# Side-chain changes in a nanobody directed at Cmr5

The target is the CRISPR type III-B/RAMP module-associated protein Cmr5 from Eubacteriales.

Target sequence: MTKNVVNERAKFAFEKVSKLHGEALQKYRSHVRSLPAMILSNGFGLAMAFIYSKSDYRIFYKHINEWFKEQKTPGFDGNDLMGIIAESEIDTYRFLEAETLALLEWLKRFAEGADSQ

Starting nanobody, numbered sequentially rather than by an antibody scheme: QVQLQESGGGLVQPGGSLRLSCAASGSIFGLVVMGWYRQTPGNQRELVATITREGITDYADSLKGRFTISRENAENTVYLQMNSLKPEDTAIYYCKYVLPRSGGRLRSYWGQGTQVTVSS

A model of the two together, with the target as the first chain:
């Protein structure tokens, strides 16, 4: 049984990317490449608002929220990422940002490594 | 190498049931996502359901609880129980297994497909 959160991120990312195929996978792969830079350039809150607002990016918002819910991150029981960001203190905000970037690296890695079928 | 063999398709009347099976040959250790997809002429394959080795299931929103995915741990077999079948369920059904490979690669294995036809 693995308790390492790095292994849990990798397993989660594998499971999410494994459900994608064809055109959906190709779009996912194309768009996931820009998300880390978007967070670092525009700030975490604005990046999350953007991906929520755009249909081609909304799947990433969904996956990020699911990750925090599965990890039982405080506040996600009755709220979602945007609600928590709006209420967060700086330490919570930076935690969510760091975890999101770490998750996105695994999502990107598996999306880039997935076969084109 | 993993090879997949689907079975259980056929002709059924509306309201009927079918159980699809997909057996994998070869060694499967560690992480795997197994699932069923379906395809009608002129359309892309659409997700029906997935299941992990641990038994975590996920379903397409449109199926309204009529289909159930399950697996047999000892035989690397995944099943799709389809109840209350409707003519719009007519499609070729494919099973898919996804396994991780070195370097962050994912390998998808698809079966040949099994035809399900729902008509009176």
């Amino acid at each position: 049984m693995t308790k390492n959160v790095v292994n849990e991120r990798a397993k989660f990312a594998f499971e999410k990317v494994s459900k994608l195929h064809g055109e959906a996978l190709q779009k996912y792969r194309s768009h996931v490449r820009s998300l880390p830079a978007m967070i670092l350039s525009n700030g975490f809150g604005l990046a999350m608002a953007f991906i929520y607002s755009k249909s081609d990016y909304r799947i990433f918002y969904k996956h990020i929220n699911e990750w925090f819910k599965e990890q039982k991150t405080p506040g996600f029981d009755g709220n979602d990422l945007m609600g928590i960001i709006a209420e967060s203190e700086i330490d919570t905000y930076r935690f969510l940002e760091a975890e999101t970037l770490a998750l996105l690296e695994w999502l990107k890695r598996f999306a880039e490594g997935a076969d084109s079928q | 190498q993993v090879q997949l063999q689907e079975s259980g398709g056929g002709l059924v009347q509306p309201g009927g049931s079918l159980r699809l099976s997909c057996a994998a040959s070869g060694s499967i250790f560690g992480l795997v996502v197994m699932g069923w997809y379906r395809q009608t002429p002129g359309n892309q394959r659409e997700l029906v359901a997935t299941i992990t080795r641990e038994g975590i299931t996920d379903y397409a929103d449109s199926l309204k609880g009529r289909f159930t995915i399950s697996r047999e741990n000892a035989e690397n077999t995944v099943y799709l129980q389809m109840n209350s079948l409707k003519p719009e369920d007519t499609a070729i059904y494919y099973c898919k297994y996804v396994l991780p490979r070195s370097g962050g690669r994912l390998r998808s294995y698809w079966g040949q497909g099994t035809q399900v036809t729902v008509s009176s």

All structures and outcomes come from comparing computed models of the complex, and none is measured.

## V33N

The first design replaces Val33 in the binder's CDR1, which rests against the target's helical residues Phe14, Glu15 and Ser18. With asparagine here, predicted binding drops sharply. No reliable pose emerges, but burying a polar amide beside an aromatic ring is plausibly costly. The starting nanobody remains the parent sequence, the best so far and the basis for further changes.

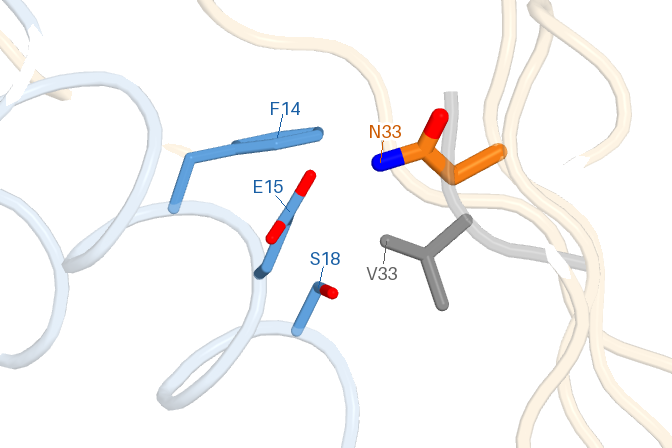
V33N beside target Phe14, Glu15 and Ser18, with the old side chain gray, the new one orange and target residues blue. Each close-up shows one of several predicted models, with close polar atoms joined by dashes; the text follows the consensus of the predictions, so the two can differ.

## S108R

Ser108 in CDR3 hydrogen-bonds to Asp115 in a target loop. The model flags arginine here as a possible affinity loss, and the change is dropped. The complex cannot be placed with confidence; arginine's bulk may outweigh its attraction to the aspartate.

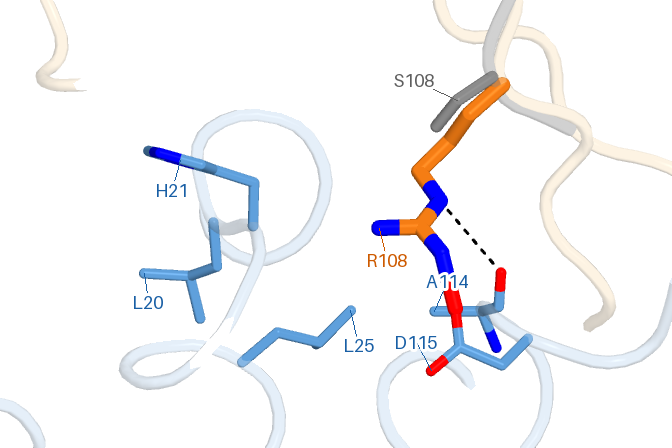
S108R near target Leu20, His21 and Asp115.

## G104F+L106I

In CDR3, Gly104 only grazes target Arg109, Phe110 and Gly113. Binder Leu106 lies against target Phe14, Val17, Phe110 and Ala114, with main-chain hydrogen bonds to Gly113 and Asp115. Computationally, the double change binds better than the parent sequence, which it replaces.

Ile106 preserves the leucine's contacts, while Phe104 settles against target Trp106, Arg109 and Phe110. Covering this largely aromatic patch probably helps, although neither change is tested alone.

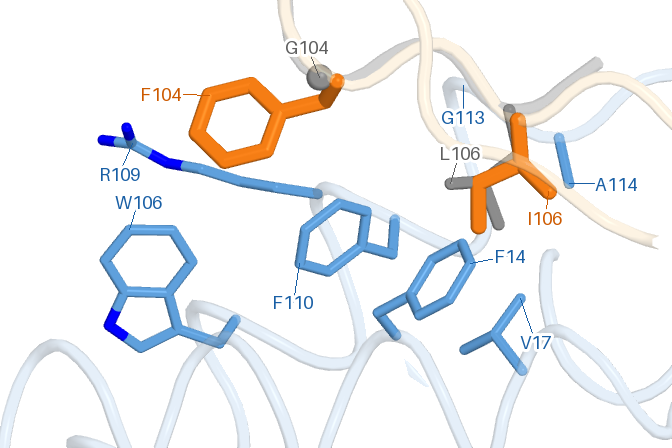
G104F+L106I with target Phe14, Val17, Trp106, Arg109 and Phe110.

## F104Y

This change adds a hydroxyl to binder Phe104, whose ring meets target Trp106, Arg109 and Phe110. Modelled binding holds steady, and phenylalanine stays. Tyrosine keeps those contacts and adds a hydrogen bond to Arg109, which may merely replace bonds to water.

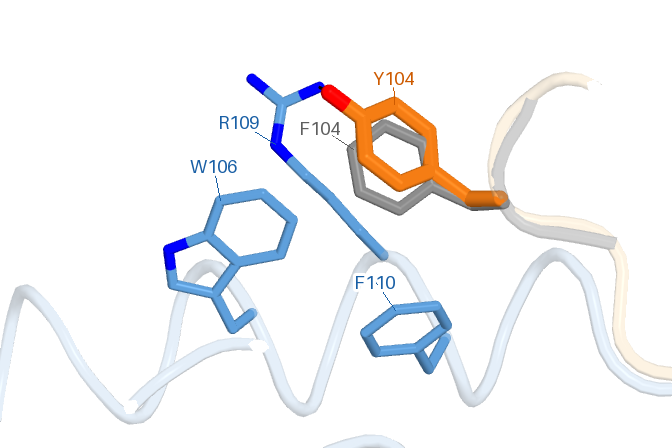
F104Y against target Trp106, Arg109 and Phe110.

## I106E

Glutamate replaces binder Ile106, which sits among the target's nonpolar Phe14, Val17, Phe110 and Ala114. The prediction signals a large affinity loss, so isoleucine remains. There is no dependable pose, but a carboxylate would likely shed water here without finding a compensating charge.

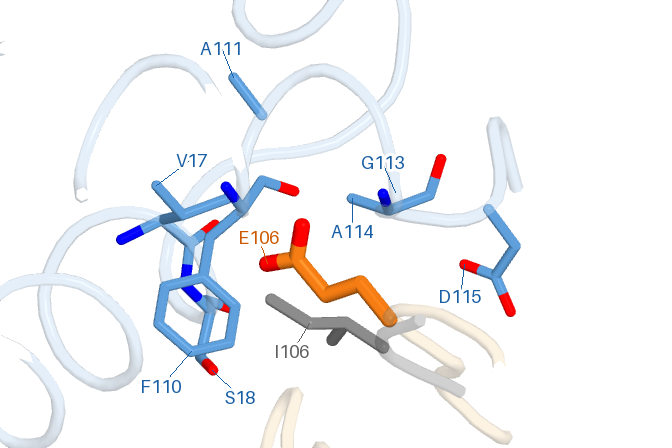
I106E overlaid on the parent pose, near target Val17, Phe110 and Ala114.

## T50K+T52R+I106P

In CDR2, Thr50 lightly brushes target Lys19 and Thr52 contacts Glu15; in CDR3, Ile106 occupies the nonpolar patch and pairs with the target backbone. The design changing all three is computed to bind far less well than the parent sequence and is discarded.

Its pose is uncertain. Proline lacks an amide hydrogen and could disrupt the backbone pairing, while the long cationic side chains could be repelled by target Lys19. These effects cannot be separated.

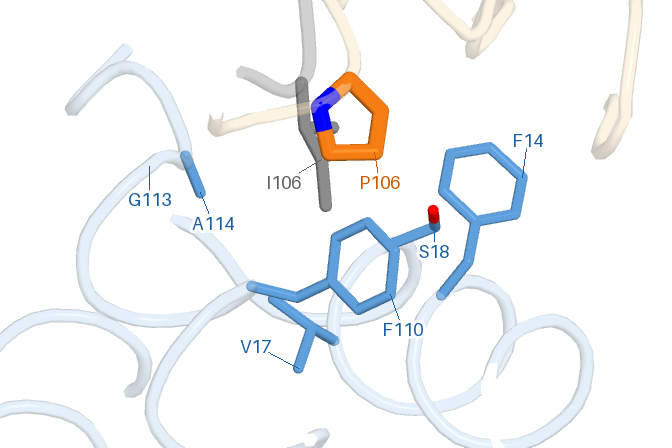
I106P overlaid on the parent pose, near target Phe14, Phe110 and Gly113.

## V32M+I106M+S108R

Binder Val32, in CDR1, scarcely reaches target Phe14. Binder Ile106 pairs with the backbone of target Gly113 and Asp115, and binder Ser108 also bonds to Asp115. When all three change, predicted binding falls, and the parent sequence stands.

Met32 remains peripheral. Met106 keeps the nonpolar contacts and reaches target Ser18 but loses the backbone pairing, while Arg108 bonds to the main chain of target Leu20 and Asp115. Bonds from binder Gln44 to target Glu23 and binder Lys96 to target Leu20 disappear, suggesting that the longer side chains displace the binder.

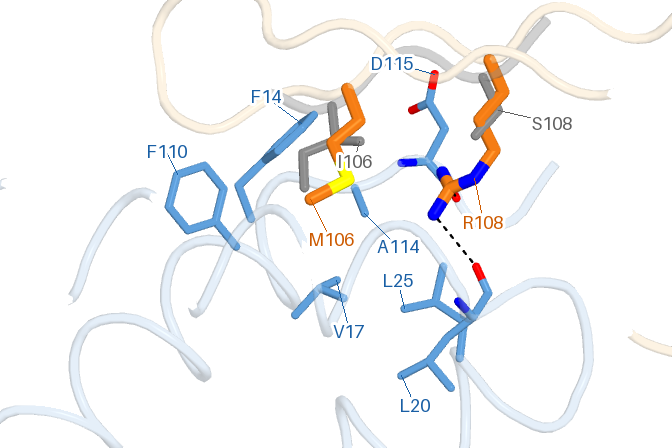
I106M+S108R with target Phe14, Leu20, Phe110 and Asp115.

## T50Q

Binder Thr50 makes only glancing contact with target Lys19. Glutamine registers in the model as a possible loss of affinity and is not kept. It lies more fully against Lys19, but binder Lys96 loses its bond to the backbone of target Leu20, so the added contact may disturb the neighbouring fit.

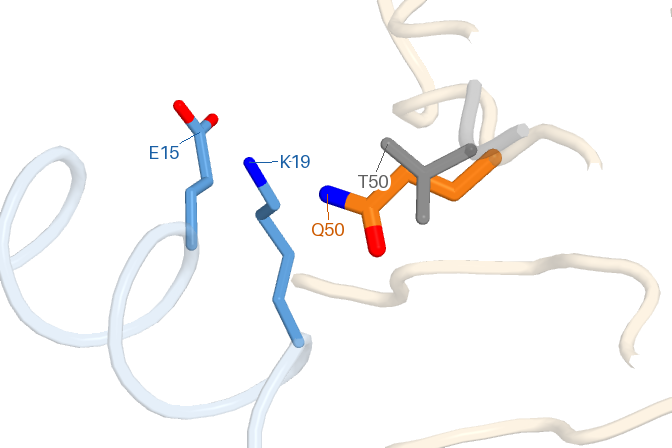
T50Q beside target Glu15 and Lys19.

## L99M+I106Y

Both changes lie in CDR3, where Leu99 skims target Phe14 and Ile106 lodges between Phe14 and Phe110. In the calculation, binding compares unfavorably with that of the parent sequence, which is retained.

Met99 has no consistent contact. Tyr106 keeps the backbone pairing and bonds to the main chain of target Phe110, and binder Arg101 gains a salt bridge to target Asp115. However, binder Ser108 loses its bonds to Asp115, and binder Val33 leaves target Ser18. Accommodating the ring may cost more than the new contacts return, though its effect is not isolated.

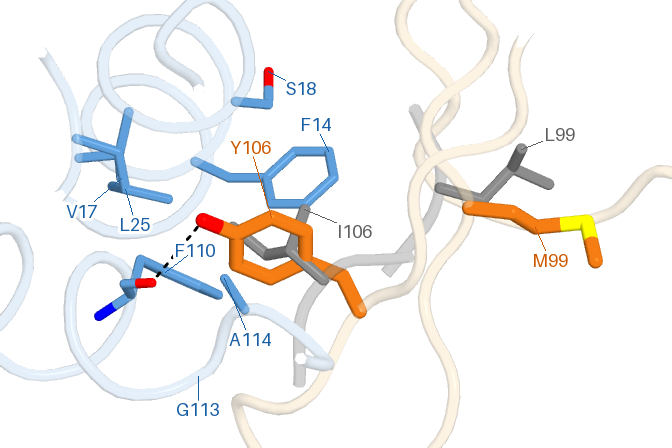
L99M+I106Y with target Phe14, Ser18 and Phe110.

## V98L+F104E+I106Y

In CDR3, Val98 touches target Phe14 and Ser18, Phe104 covers the patch around target Trp106, and Ile106 meets target Phe14 and Phe110. With these changes, modelled binding declines steeply, and the design is set aside. No trustworthy pose results. Crowding near Phe14 and placing a charge against aromatic residues are both possible causes.

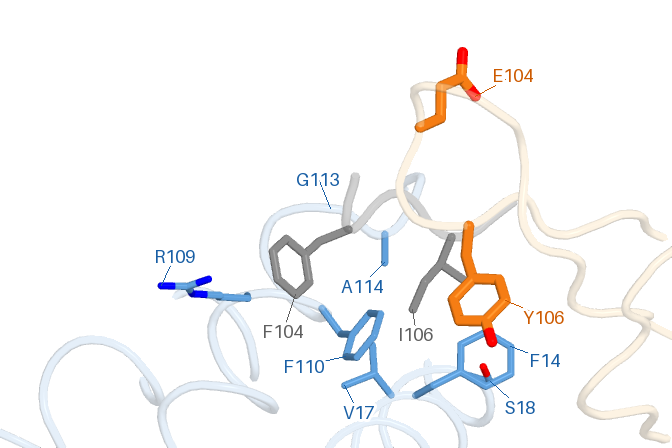
F104E+I106Y overlaid on the parent pose, near target Phe14, Arg109 and Phe110.

## I106T

Threonine, smaller but likewise β-branched, replaces binder Ile106 among target Phe14, Val17, Phe110 and Ala114. The model points to an affinity gain, and this design becomes the parent sequence.

Thr106 retains the Phe14 contact and hydrogen-bonds to the backbone of target Gly113 and Asp115. Binder Ser108 exchanges its side-chain bond to Asp115 for close contact. Since nonpolar contact shrinks, the gain is not readily explained; a compact, neutral residue may simply fit better beside the target loop.

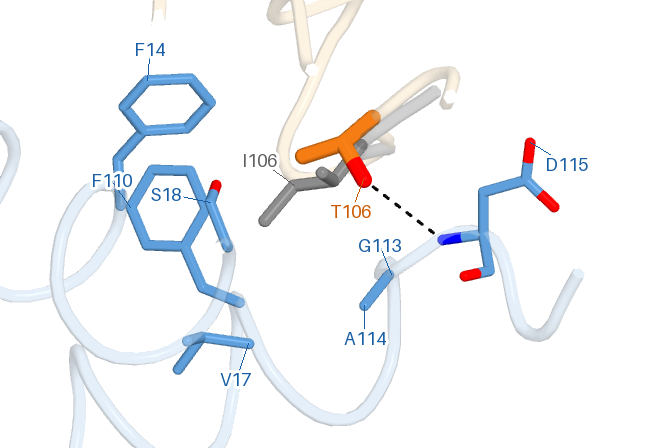
I106T with target Phe14, Gly113 and Asp115.

## F104T

This change removes the ring of binder Phe104 from target Trp106, Arg109 and Phe110. Computed binding is comparable to that of the parent sequence, which keeps its place.

Thr104 touches the same residues and bonds to the Arg109 backbone. Binder Thr106 gains contact with target Phe110 but loses its bond to Asp115, while binder Ser108 regains its own. A ring thus appears dispensable when other interactions compensate.

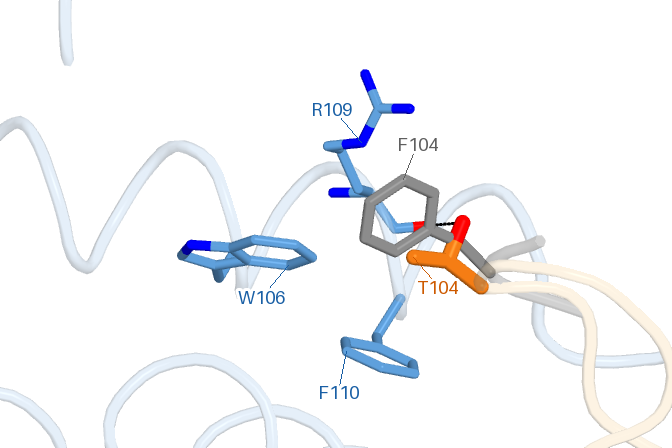
F104T against target Trp106, Arg109 and Phe110.

## E54G+P100L+F104G

Glu54 in CDR2 forms a salt bridge with target Lys11, close to the like-charged Glu15. In CDR3, Pro100 contacts target Phe14 and Phe104 covers the aromatic patch. Changing them together lowers predicted binding, and none is carried forward.

Leu100 reaches target Phe110 as well as Phe14, but Gly54 forfeits the bridge and Gly104 hardly meets the patch. Binder Thr106 also loses its bond to target Asp115. The two missing side chains probably outweigh any benefit from leucine.

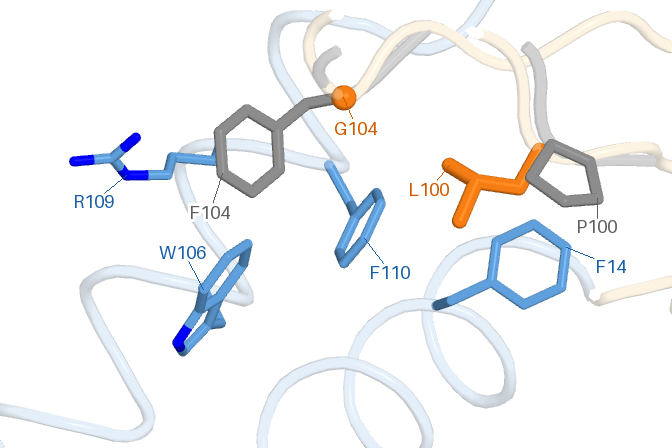
P100L+F104G with target Phe14, Trp106, Arg109 and Phe110.

## F104M

Methionine replaces binder Phe104 against target Trp106, Arg109 and Phe110. A possible affinity loss is predicted, so phenylalanine is retained. The contacts are unchanged and do not explain the result, although ordering a flexible chain may cost more than ordering a ring or a short threonine.

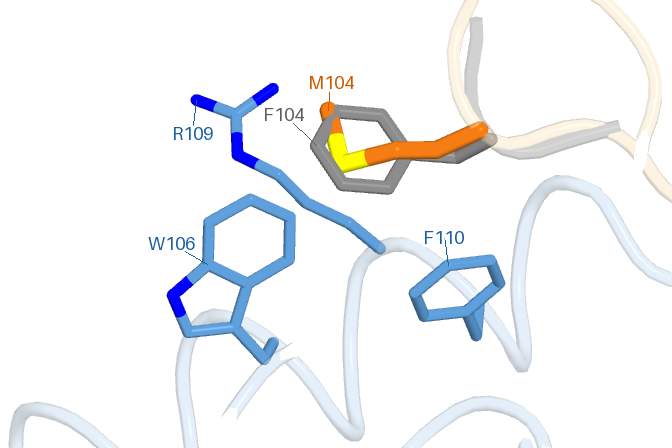
F104M against target Trp106, Arg109 and Phe110.

## D58N+V98A+T106L

Asp58 in CDR2 forms a salt bridge with target Lys19, while binder Val98 and Thr106 both touch target Phe14. Computationally, this design binds much less well than the parent sequence and is rejected.

The model settles on no clear pose. Because the starting nanobody accommodates Leu106, the lost charge and the smaller side chain at 98 are plausible contributors, but no change is isolated.

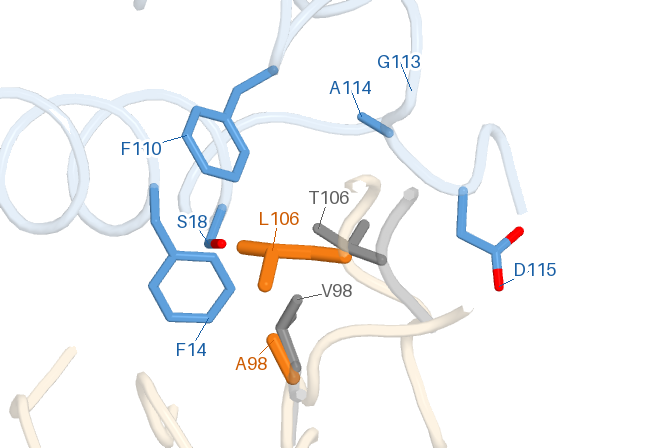
V98A+T106L overlaid on the parent pose, near target Phe14, Ser18 and Phe110.

## V33L+F104N

Binder Val33 adjoins target Phe14, Glu15 and Ser18, and binder Phe104 spans target Trp106, Arg109 and Phe110. With both replaced, predicted binding falls markedly, leaving the parent sequence in place.

Leu33 shifts to target Ser18 and Lys19, and Asn104 holds only Phe110. Binder Val32 and Arg105 gain contact with target Phe14 and Gly113 respectively, but binder Leu31 and Pro100 both leave Phe14, and Leu31 also leaves target Lys11. Together the changes seem to unseat the loops around Phe14.

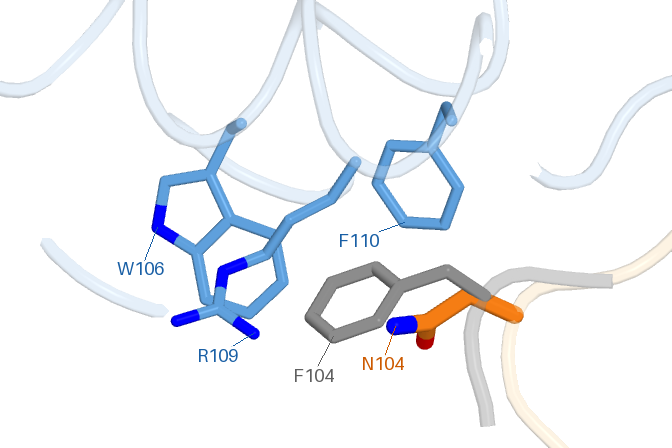
F104N beside target Trp106, Arg109 and Phe110.

## L31W+E54D+S108A

Leu31 in CDR1 lies against target Lys11 and Phe14, binder Glu54 pairs with Lys11, and binder Ser108 touches target Asp115 and bonds to it through the main chain. The model indicates a possible affinity gain, and all three changes enter the parent sequence.

Trp31 extends the contact to target Ala10. Asp54 keeps the salt bridge, still near target Glu15, and Ala108 preserves the serine's interactions. Broader coverage of the helix by tryptophan is a reasonable explanation, but the credit belongs to the combination.

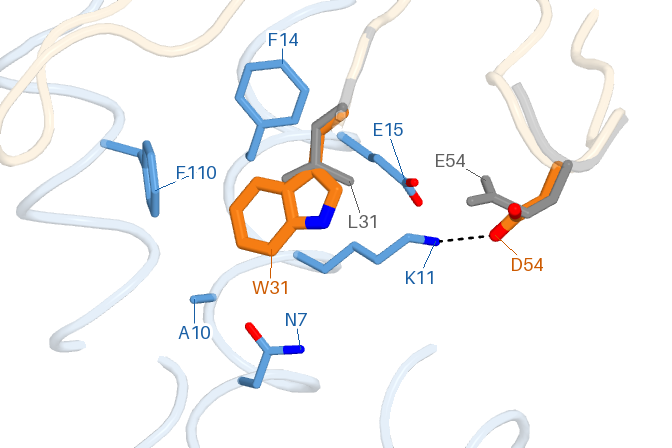
L31W+E54D with target Ala10, Lys11, Phe14 and Glu15.

## T52G+D54W+D58N

In CDR2, Thr52 contacts target Glu15, while Asp54 and Asp58 pair with target Lys11 and Lys19. The design changing all three is computed to bind far more weakly than the parent sequence and is not adopted.

Trp54 leans on Lys11 without a salt bridge, Gly52 and Asn58 scarcely reach their former partners, and binder Gln44 loses its bond to the target Glu23 backbone. Lost charge complementarity is a likely contributor.

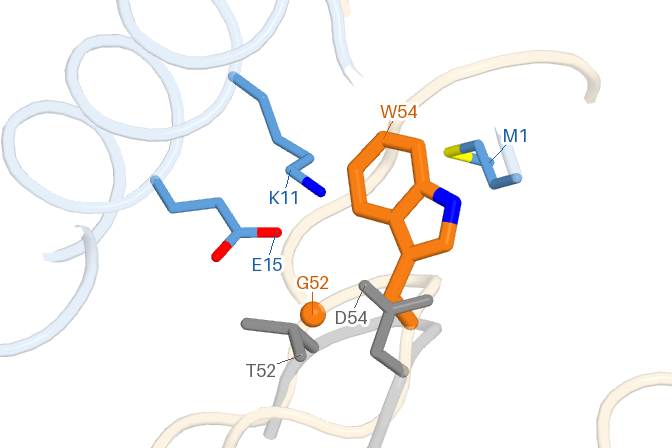
T52G+D54W with target Met1, Lys11 and Glu15.

## The resulting design and what the predictions favor

The best design carries L31W+E54D+G104F+L106T+S108A and is predicted to bind far better than the starting nanobody, with a confidently modelled interface.

Final sequence: QVQLQESGGGLVQPGGSLRLSCAASGSIFGWVVMGWYRQTPGNQRELVATITRDGITDYADSLKGRFTISRENAENTVYLQMNSLKPEDTAIYYCKYVLPRSGFRTRAYWGQGTQVTVSS

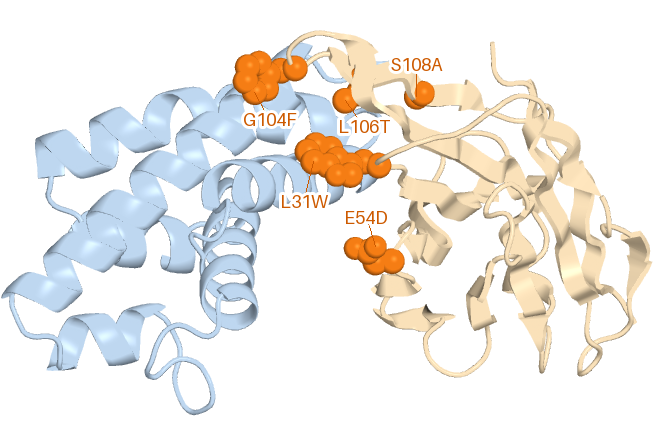
The whole final complex, with the target pale blue, the binder pale orange and side chains that differ from the start as orange spheres.

The predictions favor a close nonpolar fit around target Phe14, supplied by binder Trp31, Val33, Val98 and Pro100. Beside them, binder position 106 suits a compact, uncharged residue that can pair with the target backbone, with threonine preferred to isoleucine. Binder position 104 should cover target Trp106, Arg109 and Phe110, where phenylalanine, tyrosine and threonine serve comparably and methionine less well.

The favored polar arrangement places acidic residues at binder positions 54 and 58, opposite target Lys11 and Lys19, although these charges are removed only in combined changes. It keeps Thr50 and a small residue at 108, and includes a salt bridge from binder Arg107 to target Asp115 and hydrogen bonds from binder Tyr37, Gln44, Lys96 and Trp110 to the target backbone.

The predictions disfavor asparagine at binder position 33 and glutamate at 106 strongly, and glutamine at 50 and arginine at 108 less severely. On the weaker evidence of combined changes, they also argue against leucine at 33, resizing Val98, glycine, asparagine or glutamate at 104, and proline or bulky residues at 106.